# Fitting a nanobody to a DUF86 protein

The site on this bacterial DUF86 domain-containing protein posed a problem of mixed chemistry. Its helices presented leucine, isoleucine and phenylalanine side chains right beside charged and polar ones. A binder had to cover the greasy surface without stranding those polar neighbours away from water or a partner.

Target sequence: MSKRNTKVLLNDIIFSIENIFSYTKNYDFLAFKNDRKTVDAVIRNLEIIGEASNKISADIKNDSEHIPWKQTV

Starting nanobody: EVQLVESGGGLVQPGGSLRLSCAASGSSFIALYTAWYRQAPGKGRELVAGITDDDDIRYADSVKGRFTISRDNAKNTLYLQMNSLRPEDTAVYYCAFLVILKSDSRIYLYWGQGTLVTVSS

This is the structural model for those sequences.
């Protein structure tokens, strides 16, 4: 596994975090809950974070120099 | 469990400087990404500056040239040097650590409770 792939995955996580803040910056909870399109966009970004975290975990587990991982974010 | 404690906020005049610190304690971890965010009253939380474990640094356009992020890995401490402060920099500043916890090998995002920076005459 290459360190370049891990860096790409980390950047996906960072970008998805920034998307969530951008999508929610002008919402209170009730307004957010009632905007299905924005809720779906936030959920998609949470899924990207989770998937990228799983891939980083798997990559690290296959490298004996790194701490073993079990996925969750 | 990781705890983040910000310090260094305060009241300062426009053009002034402050240095923020964020000290991490608790469970053993590897930091993948550490960043400063800020939230002004009535606004969303926004990225100010971030640094990856391989020293890839990014800044918000509004603070480039004025703010400098740095870290001390031996002390698990993140810093933000803020120069040429402006009234629009007034906000609560939060540090965030995206980490791998060594105890369960999972990725977590931790936040501090924030430190208030007020830039006013």
């Amino acid at each position: 596994m290459s360190k370049r792939n891990t860096k790409v995955l980390l950047n996906d996580i960072i970008f998805s975090i920034e998307n969530i803040f951008s999508y929610t910056k002008n919402y209170d909870f009730l307004a957010f809950k009632n905007d299905r399109k924005t809720v779906d966009a936030v959920i998609r970004n949470l899924e990207i974070i989770g998937e990228a975290s799983n891939k980083i975990s798997a990559d690290i587990k296959n490298d004996s120099e790194h701490i073993p991982w079990k996925q969750t974010v | 469990e990781v705890q983040l404690v910000e310090s260094g906020g305060g009241l300062v005049q426009p053009g002034g400087s402050l240095r923020l610190s964020c000290a991490a304690s608790g469970s053993s971890f590897i930091a993948l990404y550490t960043a400063w965010y800020r939230q002004a009253p009535g606004k969303g939380r926004e990225l100010v500056a971030g640094i990856t474990d391989d020293d890839d640094i990014r800044y918000a356009d509004s603070v480039k040239g004025r703010f400098t992020i740095s870290r001390d890995n031996a002390k698990n401490t993140l810093y933000l040097q803020m120069n040429s402060l402006r009234p629009e920099d007034t906000a609560v500043y939060y540090c965030a650590f995206l980490v791998i916890l060594k105890s369960d090998s999972r990725i977590y995002l931790y936040w501090g409770q924030g430190t208030l920076v007020t830039v006013s005459s």

Residues are numbered sequentially along each chain, without an antibody numbering scheme. Every structure and binding outcome here came from prediction, and none from measurement. Each trial was compared with the baseline, the best design up to that point.

## The helical face from Lys7 to Ile17

Trial 1 changed the nanobody's tyrosine 33 to glycine, removing a CDR1 ring that rested on the target's Ile14. The variant was predicted to come out behind the baseline. It had no reliable placement on the target, plausibly because glycine left nothing to cover the isoleucine.

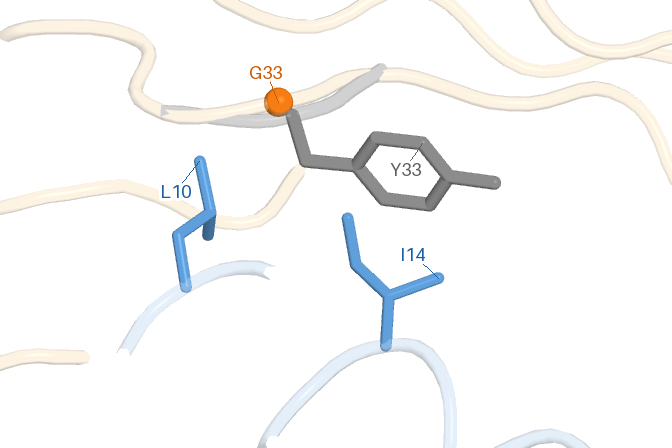
Tyrosine 33 to glycine, overlaid on the earlier pose near Leu10 and Ile14, with the old side chain gray, the new residue orange and target residues blue. Only one of the repeated predictions is pictured each time, with dashes for its possible hydrogen bonds; the text follows the consensus of the predictions, so the two can differ.

Trial 2 took leucine 98 to phenylalanine in CDR3, where the leucine lay against the target's Ile13. The baseline remained the better predicted binder, and the variant's pose was uncertain. Both side chains are hydrophobic, so the rigid ring may simply have been too large.

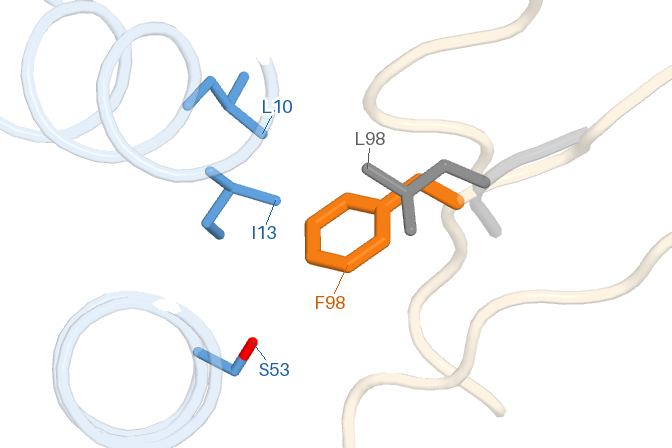
Leucine 98 to phenylalanine, with target Leu10, Ile13 and Ser53.

Trial 3 returned to the ring over the target's Ile14, changing tyrosine 33 to glutamate. This produced a loss in predicted binding and no dependable pose. A carboxylate is costly to strip of water, and an isoleucine could probably offer little in return.

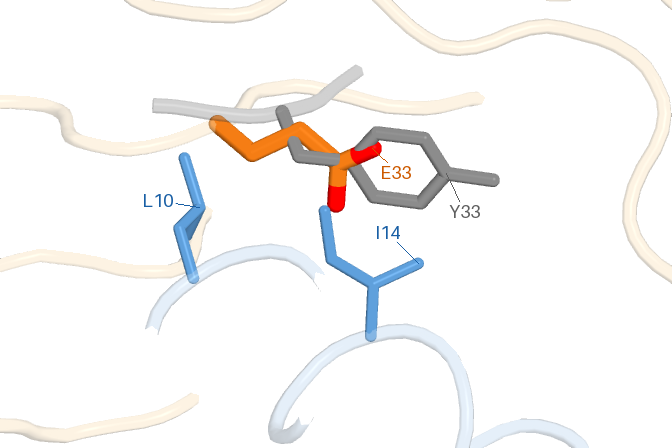
Tyrosine 33 to glutamate, with target Leu10 and Ile14.

Trial 4 combined leucine 32 to proline with aspartate 54 to asparagine. The leucine had touched the target's Leu10, and the CDR2 aspartate had formed a salt bridge with its Lys7. The model indicated impaired binding and could not settle the complex. Proline may have distorted CDR1, or the missing charge may have mattered, but the two effects could not be separated.

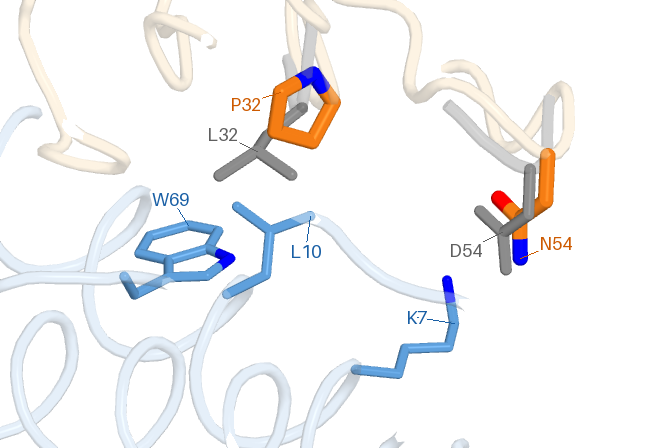
Leucine 32 to proline and aspartate 54 to asparagine, overlaid on the earlier pose with target Lys7, Leu10 and Trp69.

Trial 5 changed tyrosine 33 to lysine, again replacing the cover on the target's Ile14. The prediction put it far behind the baseline, with no trustworthy pose. Since neither charge had worked here, the position seemed to prefer an uncharged surface.

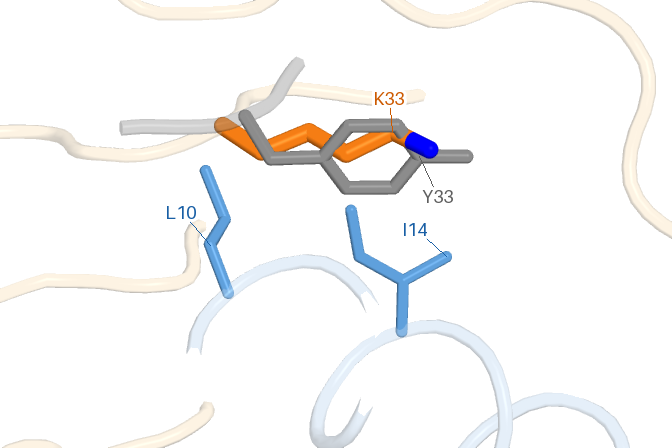
Tyrosine 33 to lysine, with target Leu10 and Ile14.

## Around Ile14, Ile17 and Ile56

Trial 6 shortened leucine 109 to valine in CDR3. The leucine only grazed the target's Ile17. The baseline was expected to bind better, and the variant could not be placed with confidence. So faint a contact did not explain the loss.

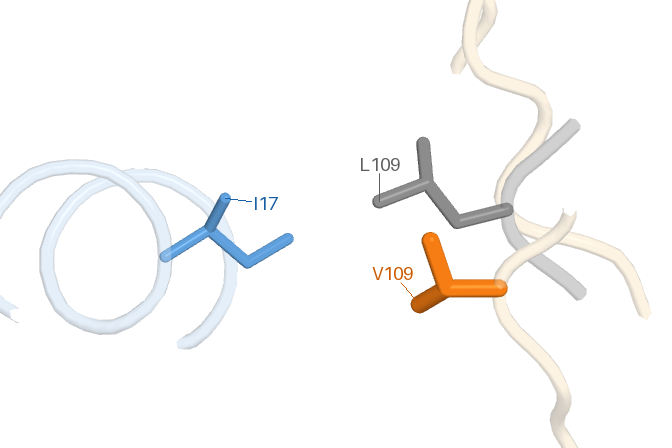
Leucine 109 to valine, with target Ile17.

Trial 7 changed isoleucine 107 to tyrosine, at a CDR3 position nestled against the target's Ser53 and Ile56. The substitution lowered predicted binding and left the pose unresolved. A long, flat ring probably fitted this stretch of helix less well than a compact, branched side chain.

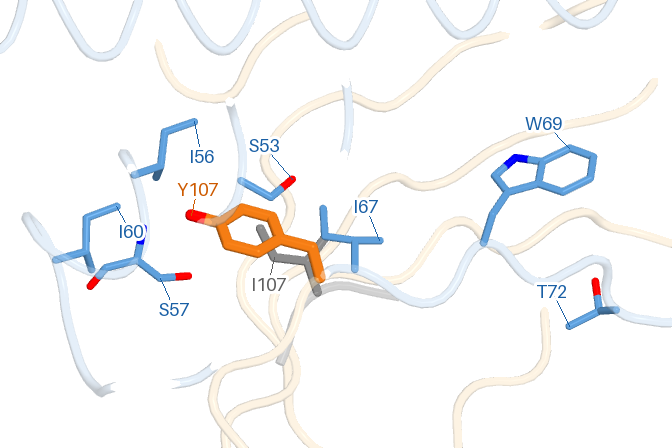
Isoleucine 107 to tyrosine, with target residues including Ser53, Ile56, Ile60 and Trp69.

Trial 8 changed tyrosine 33 to methionine, offering the target's Ile14 a flexible hydrophobic chain in place of the ring. Modelled binding was impaired, and no firm pose emerged. Alongside glycine, glutamate and lysine, this suggested that tyrosine's broad, rigid shape mattered, and that being uncharged or greasy was not enough.

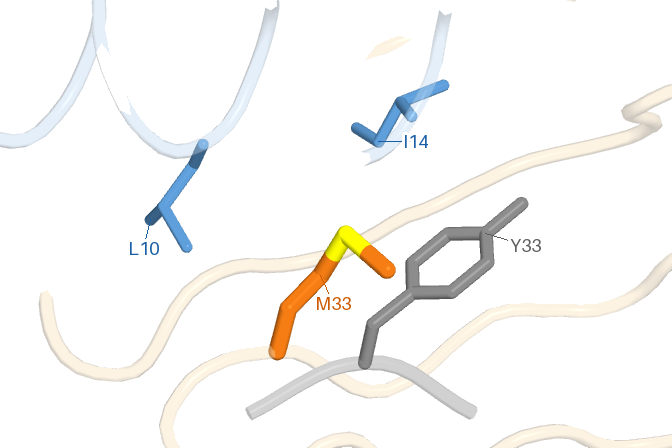
Tyrosine 33 to methionine, with target Leu10 and Ile14.

Trial 9 changed leucine 109 to asparagine, revisiting the light contact with the target's Ile17. It came out about level with the baseline in the prediction and was not kept. The pose shifted, and asparagine brushed Ile17 much as leucine had. Hydrophobicity seemed unnecessary here. Valine's poorer showing might have reflected its branching next to the backbone, which leucine and asparagine both lack.

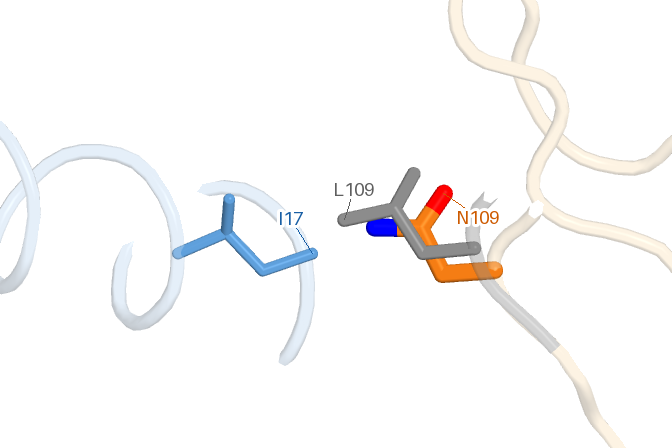
Leucine 109 to asparagine, with target Ile17.

## CDR3 and the surface from Ser57 to Trp69

Trial 10 paired lysine 102 to glutamate with serine 105 to tyrosine. The lysine had no consistent partner, and the serine just reached the target's Ser57. The pair was predicted to outperform the baseline by a large margin, and both substitutions were carried forward.

In a shifted pose, the nanobody's Tyr105 lay against the target's Ile60, Lys61, Ser64 and Trp69 and made a backbone hydrogen bond to Ser57. Glu102 lightly touched Trp69. An aromatic ring suits such a patch, since it can cover both hydrophobic side chains and the carbon stem of a lysine. The contacts pointed toward the tyrosine, but neither substitution was tested alone.

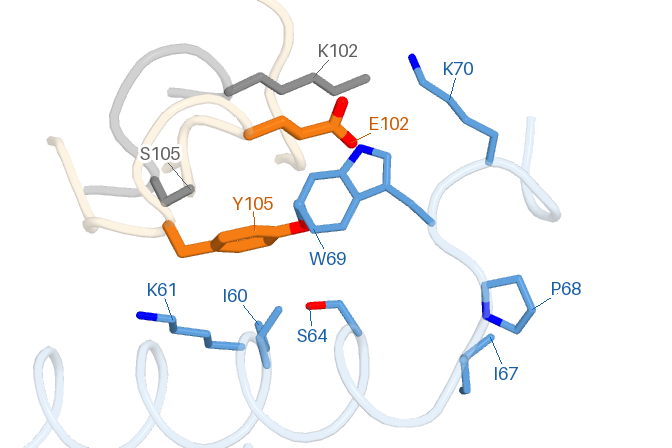
Serine 105 to tyrosine and lysine 102 to glutamate, with target residues including Ile60, Lys61, Ser64 and Trp69.

Trial 11 combined aspartate 104 to serine with tyrosine 105 to glycine. The aspartate had no stable target contact, while the tyrosine spanned the patch from Ser57 to Trp69. Together they produced a large loss in predicted binding and an uncertain pose. Removing the ring was a likely cause, although the aspartate might also have helped shape the loop.

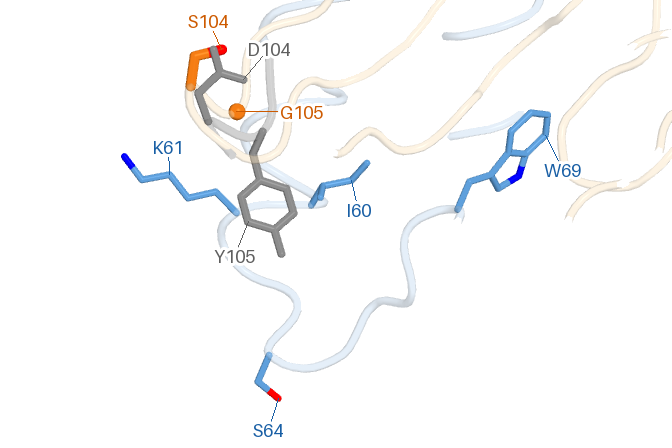
Tyrosine 105 to glycine and aspartate 104 to serine, with target Ile60, Lys61, Ser64 and Trp69.

## CDR2 opposite Lys7, Leu10 and Asn11

Trial 12 changed threonine 52 to valine and aspartate 56 to alanine. The threonine sat against the target's Leu10, and the aspartate now only skimmed Lys7. The model reported greatly impaired binding, without a credible pose. Valine nearly matches threonine in shape, so the loss of polar groups may have been responsible, at either position or both.

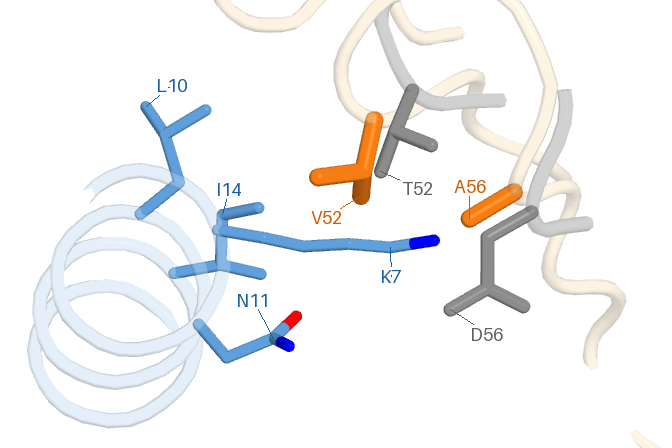
Threonine 52 to valine and aspartate 56 to alanine, with target Lys7, Leu10, Asn11 and Ile14.

Trial 13 changed only aspartate 56 to asparagine, neutralizing the side chain at the edge of the target's Lys7. It fell behind the baseline in predicted binding. Asn56 found no lasting contact, and the hydrogen bond from the nanobody's Arg58 to the target's Asn11 disappeared. The aspartate may have both attracted the lysine and helped position the arginine.

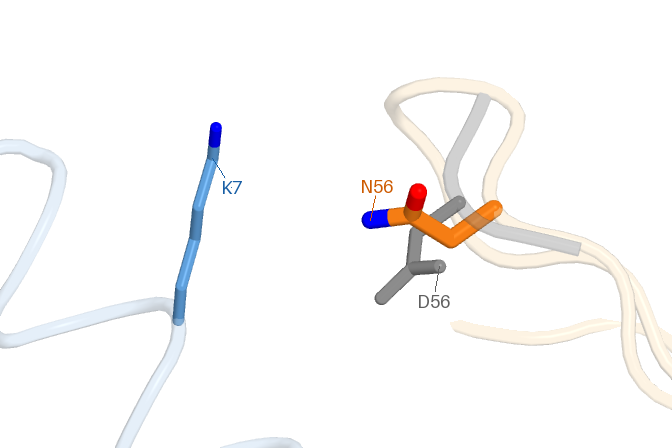
Aspartate 56 to asparagine, with target Lys7.

Trial 14 changed arginine 58 to lysine, replacing that hydrogen-bond partner of the target's Asn11. The baseline was again the better binder in the model. Lys58 held no steady contact, though the nanobody's Asp54 gained a close contact with the target's Lys7. Positive charge alone seemed insufficient, perhaps because arginine reaches further and donates hydrogen bonds over a broader edge.

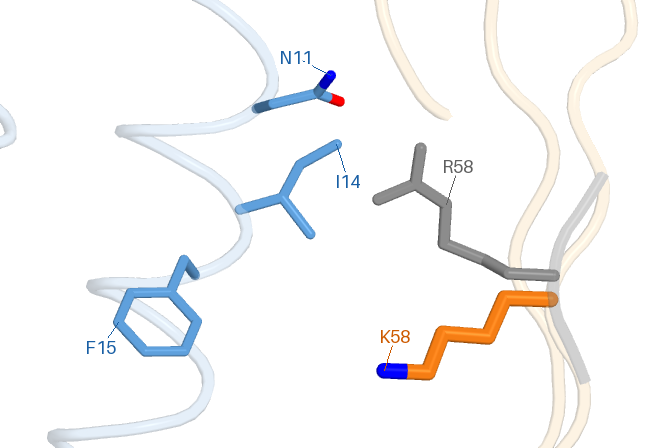
Arginine 58 to lysine, with target Asn11, Ile14 and Phe15.

## CDR1 and the Trp69 loop

Trial 15 changed serine 28 to threonine, at a CDR1 position with no regular target contact. It produced a gain in predicted binding and joined the baseline. Thr28 leaned on the target's Trp69 and hydrogen-bonded to Gln71, while the nanobody's Ile30 gained contact with Pro68. Threonine keeps a hydroxyl and adds a methyl group, which probably suited a spot with both an amide and an aromatic ring nearby.

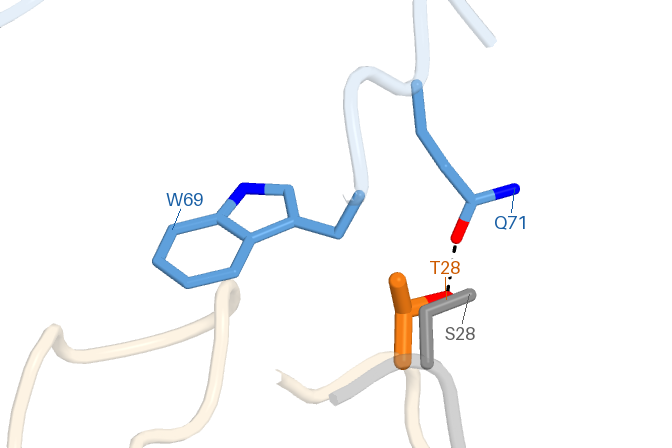
Serine 28 to threonine, with target Trp69 and Gln71.

## The Lys7 end of the site

Trial 16 changed aspartate 54 to tryptophan, replacing a salt-bridge partner of the target's Lys7. Modelled binding was severely impaired, and the complex had no well-defined arrangement. The substitution removed a complementary charge and added considerable bulk, either of which could have been costly.

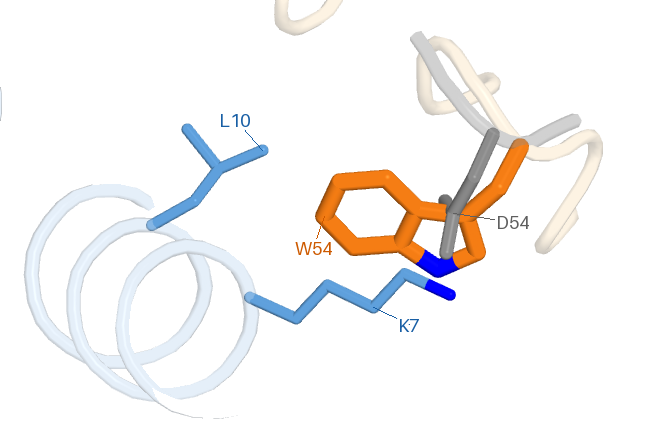
Aspartate 54 to tryptophan, with target Lys7 and Leu10.

Trial 17 combined threonine 52 to tryptophan with arginine 58 to asparagine. In this baseline, the threonine met the target's Leu10 and the arginine lay along Ile14. The variant was predicted to land far behind and lacked a reliable pose. Tryptophan may have crowded Leu10 and asparagine may have fallen short of Ile14, but their shares of the loss were unknown.

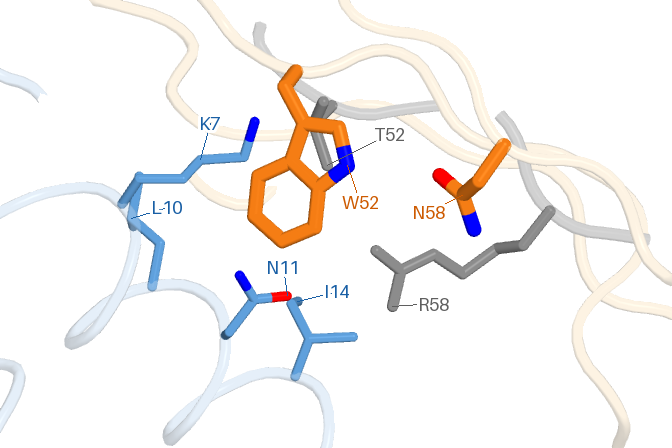
Threonine 52 to tryptophan and arginine 58 to asparagine, with target Lys7, Leu10, Asn11 and Ile14.

Trial 18 changed aspartate 56 to proline. By now the aspartate had no persistent contact with the target. The baseline was expected to be the far better binder. Pro56 made no steady contact either, and the nanobody's Thr28, Ile30 and Tyr105 all lost touch with the target's Trp69. Like asparagine, proline removed the negative charge, and its constrained backbone may also have bent CDR2 enough to disturb the wider fit.

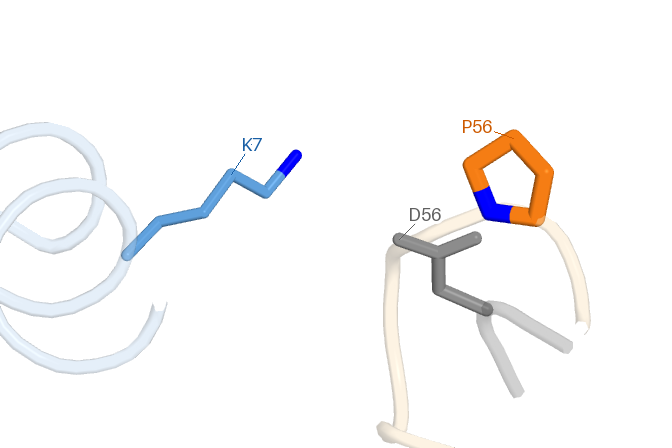
Aspartate 56 to proline, with target Lys7.

## CDR1 over Ile67 and Pro68

Trial 19 changed isoleucine 30 to tyrosine, where the isoleucine rested against the target's Ile67, Pro68 and Trp69. The substitution raised predicted binding and was kept. Tyr30 retained the same partners, and the nanobody's Tyr105 gained a hydrogen bond to the target's Ser64. Aromatic rings often sit well against proline and tryptophan, so a closer fit to this loop was a plausible explanation.

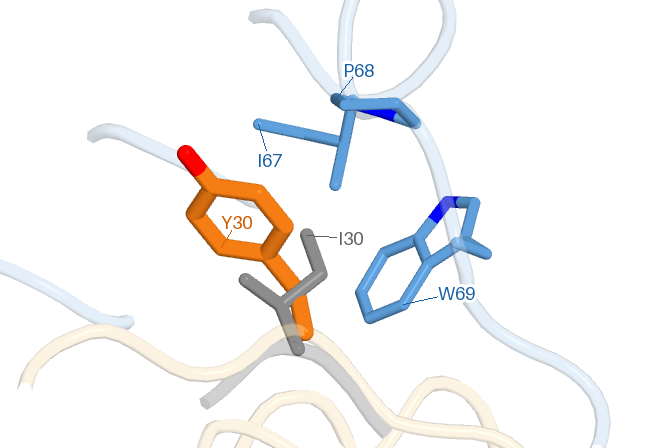
Isoleucine 30 to tyrosine, with target Ile67, Pro68 and Trp69.

## What this target wants from a binder

The best design came from trial 19 and carried serine 28 to threonine, isoleucine 30 to tyrosine, lysine 102 to glutamate and serine 105 to tyrosine. It was predicted to bind far better than the starting nanobody, with a confidently modelled interface.

Final nanobody: EVQLVESGGGLVQPGGSLRLSCAASGSTFYALYTAWYRQAPGKGRELVAGITDDDDIRYADSVKGRFTISRDNAKNTLYLQMNSLRPEDTAVYYCAFLVILESDYRIYLYWGQGTLVTVSS

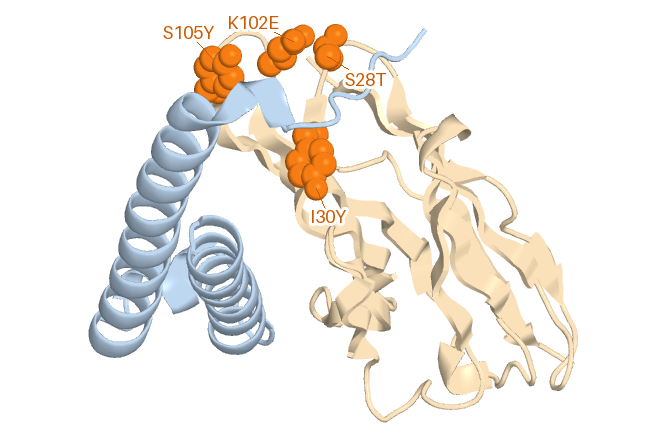
The final complex, with the target pale blue, the nanobody pale orange and side chains that differ from the start as orange spheres.

The predictions favored surrounding the target's Trp69 from both CDR1 and CDR3. That meant a small hydroxyl-bearing Thr28, an aromatic Tyr30 over the target's Ile67 and Pro68, and Tyr105, introduced with Glu102, against its Lys61 and Ser64.

On the helices, they favored keeping the nanobody's Tyr33 over Ile14 and the aliphatic Leu98 and Ile107 against Ile13 and Ile56. Leu32 and Thr52 covered the target's Leu10. Framework residues Tyr37, Arg45 and Trp111 covered its Phe21, with Tyr37 also hydrogen-bonding to Glu18, though these were never varied. In CDR2, the preference was for acidic Asp54 and Asp56, both salt-bridged to Lys7 in the final model, and for Arg58 reaching Asn11.

The predictions argued against trading Tyr33 for a tiny, charged or flexible residue, putting rings at 98 or 107, or using valine at 109. They also disfavored removing CDR2's acidic charges or inserting tryptophan or proline into that loop, even at a position that appeared to touch nothing.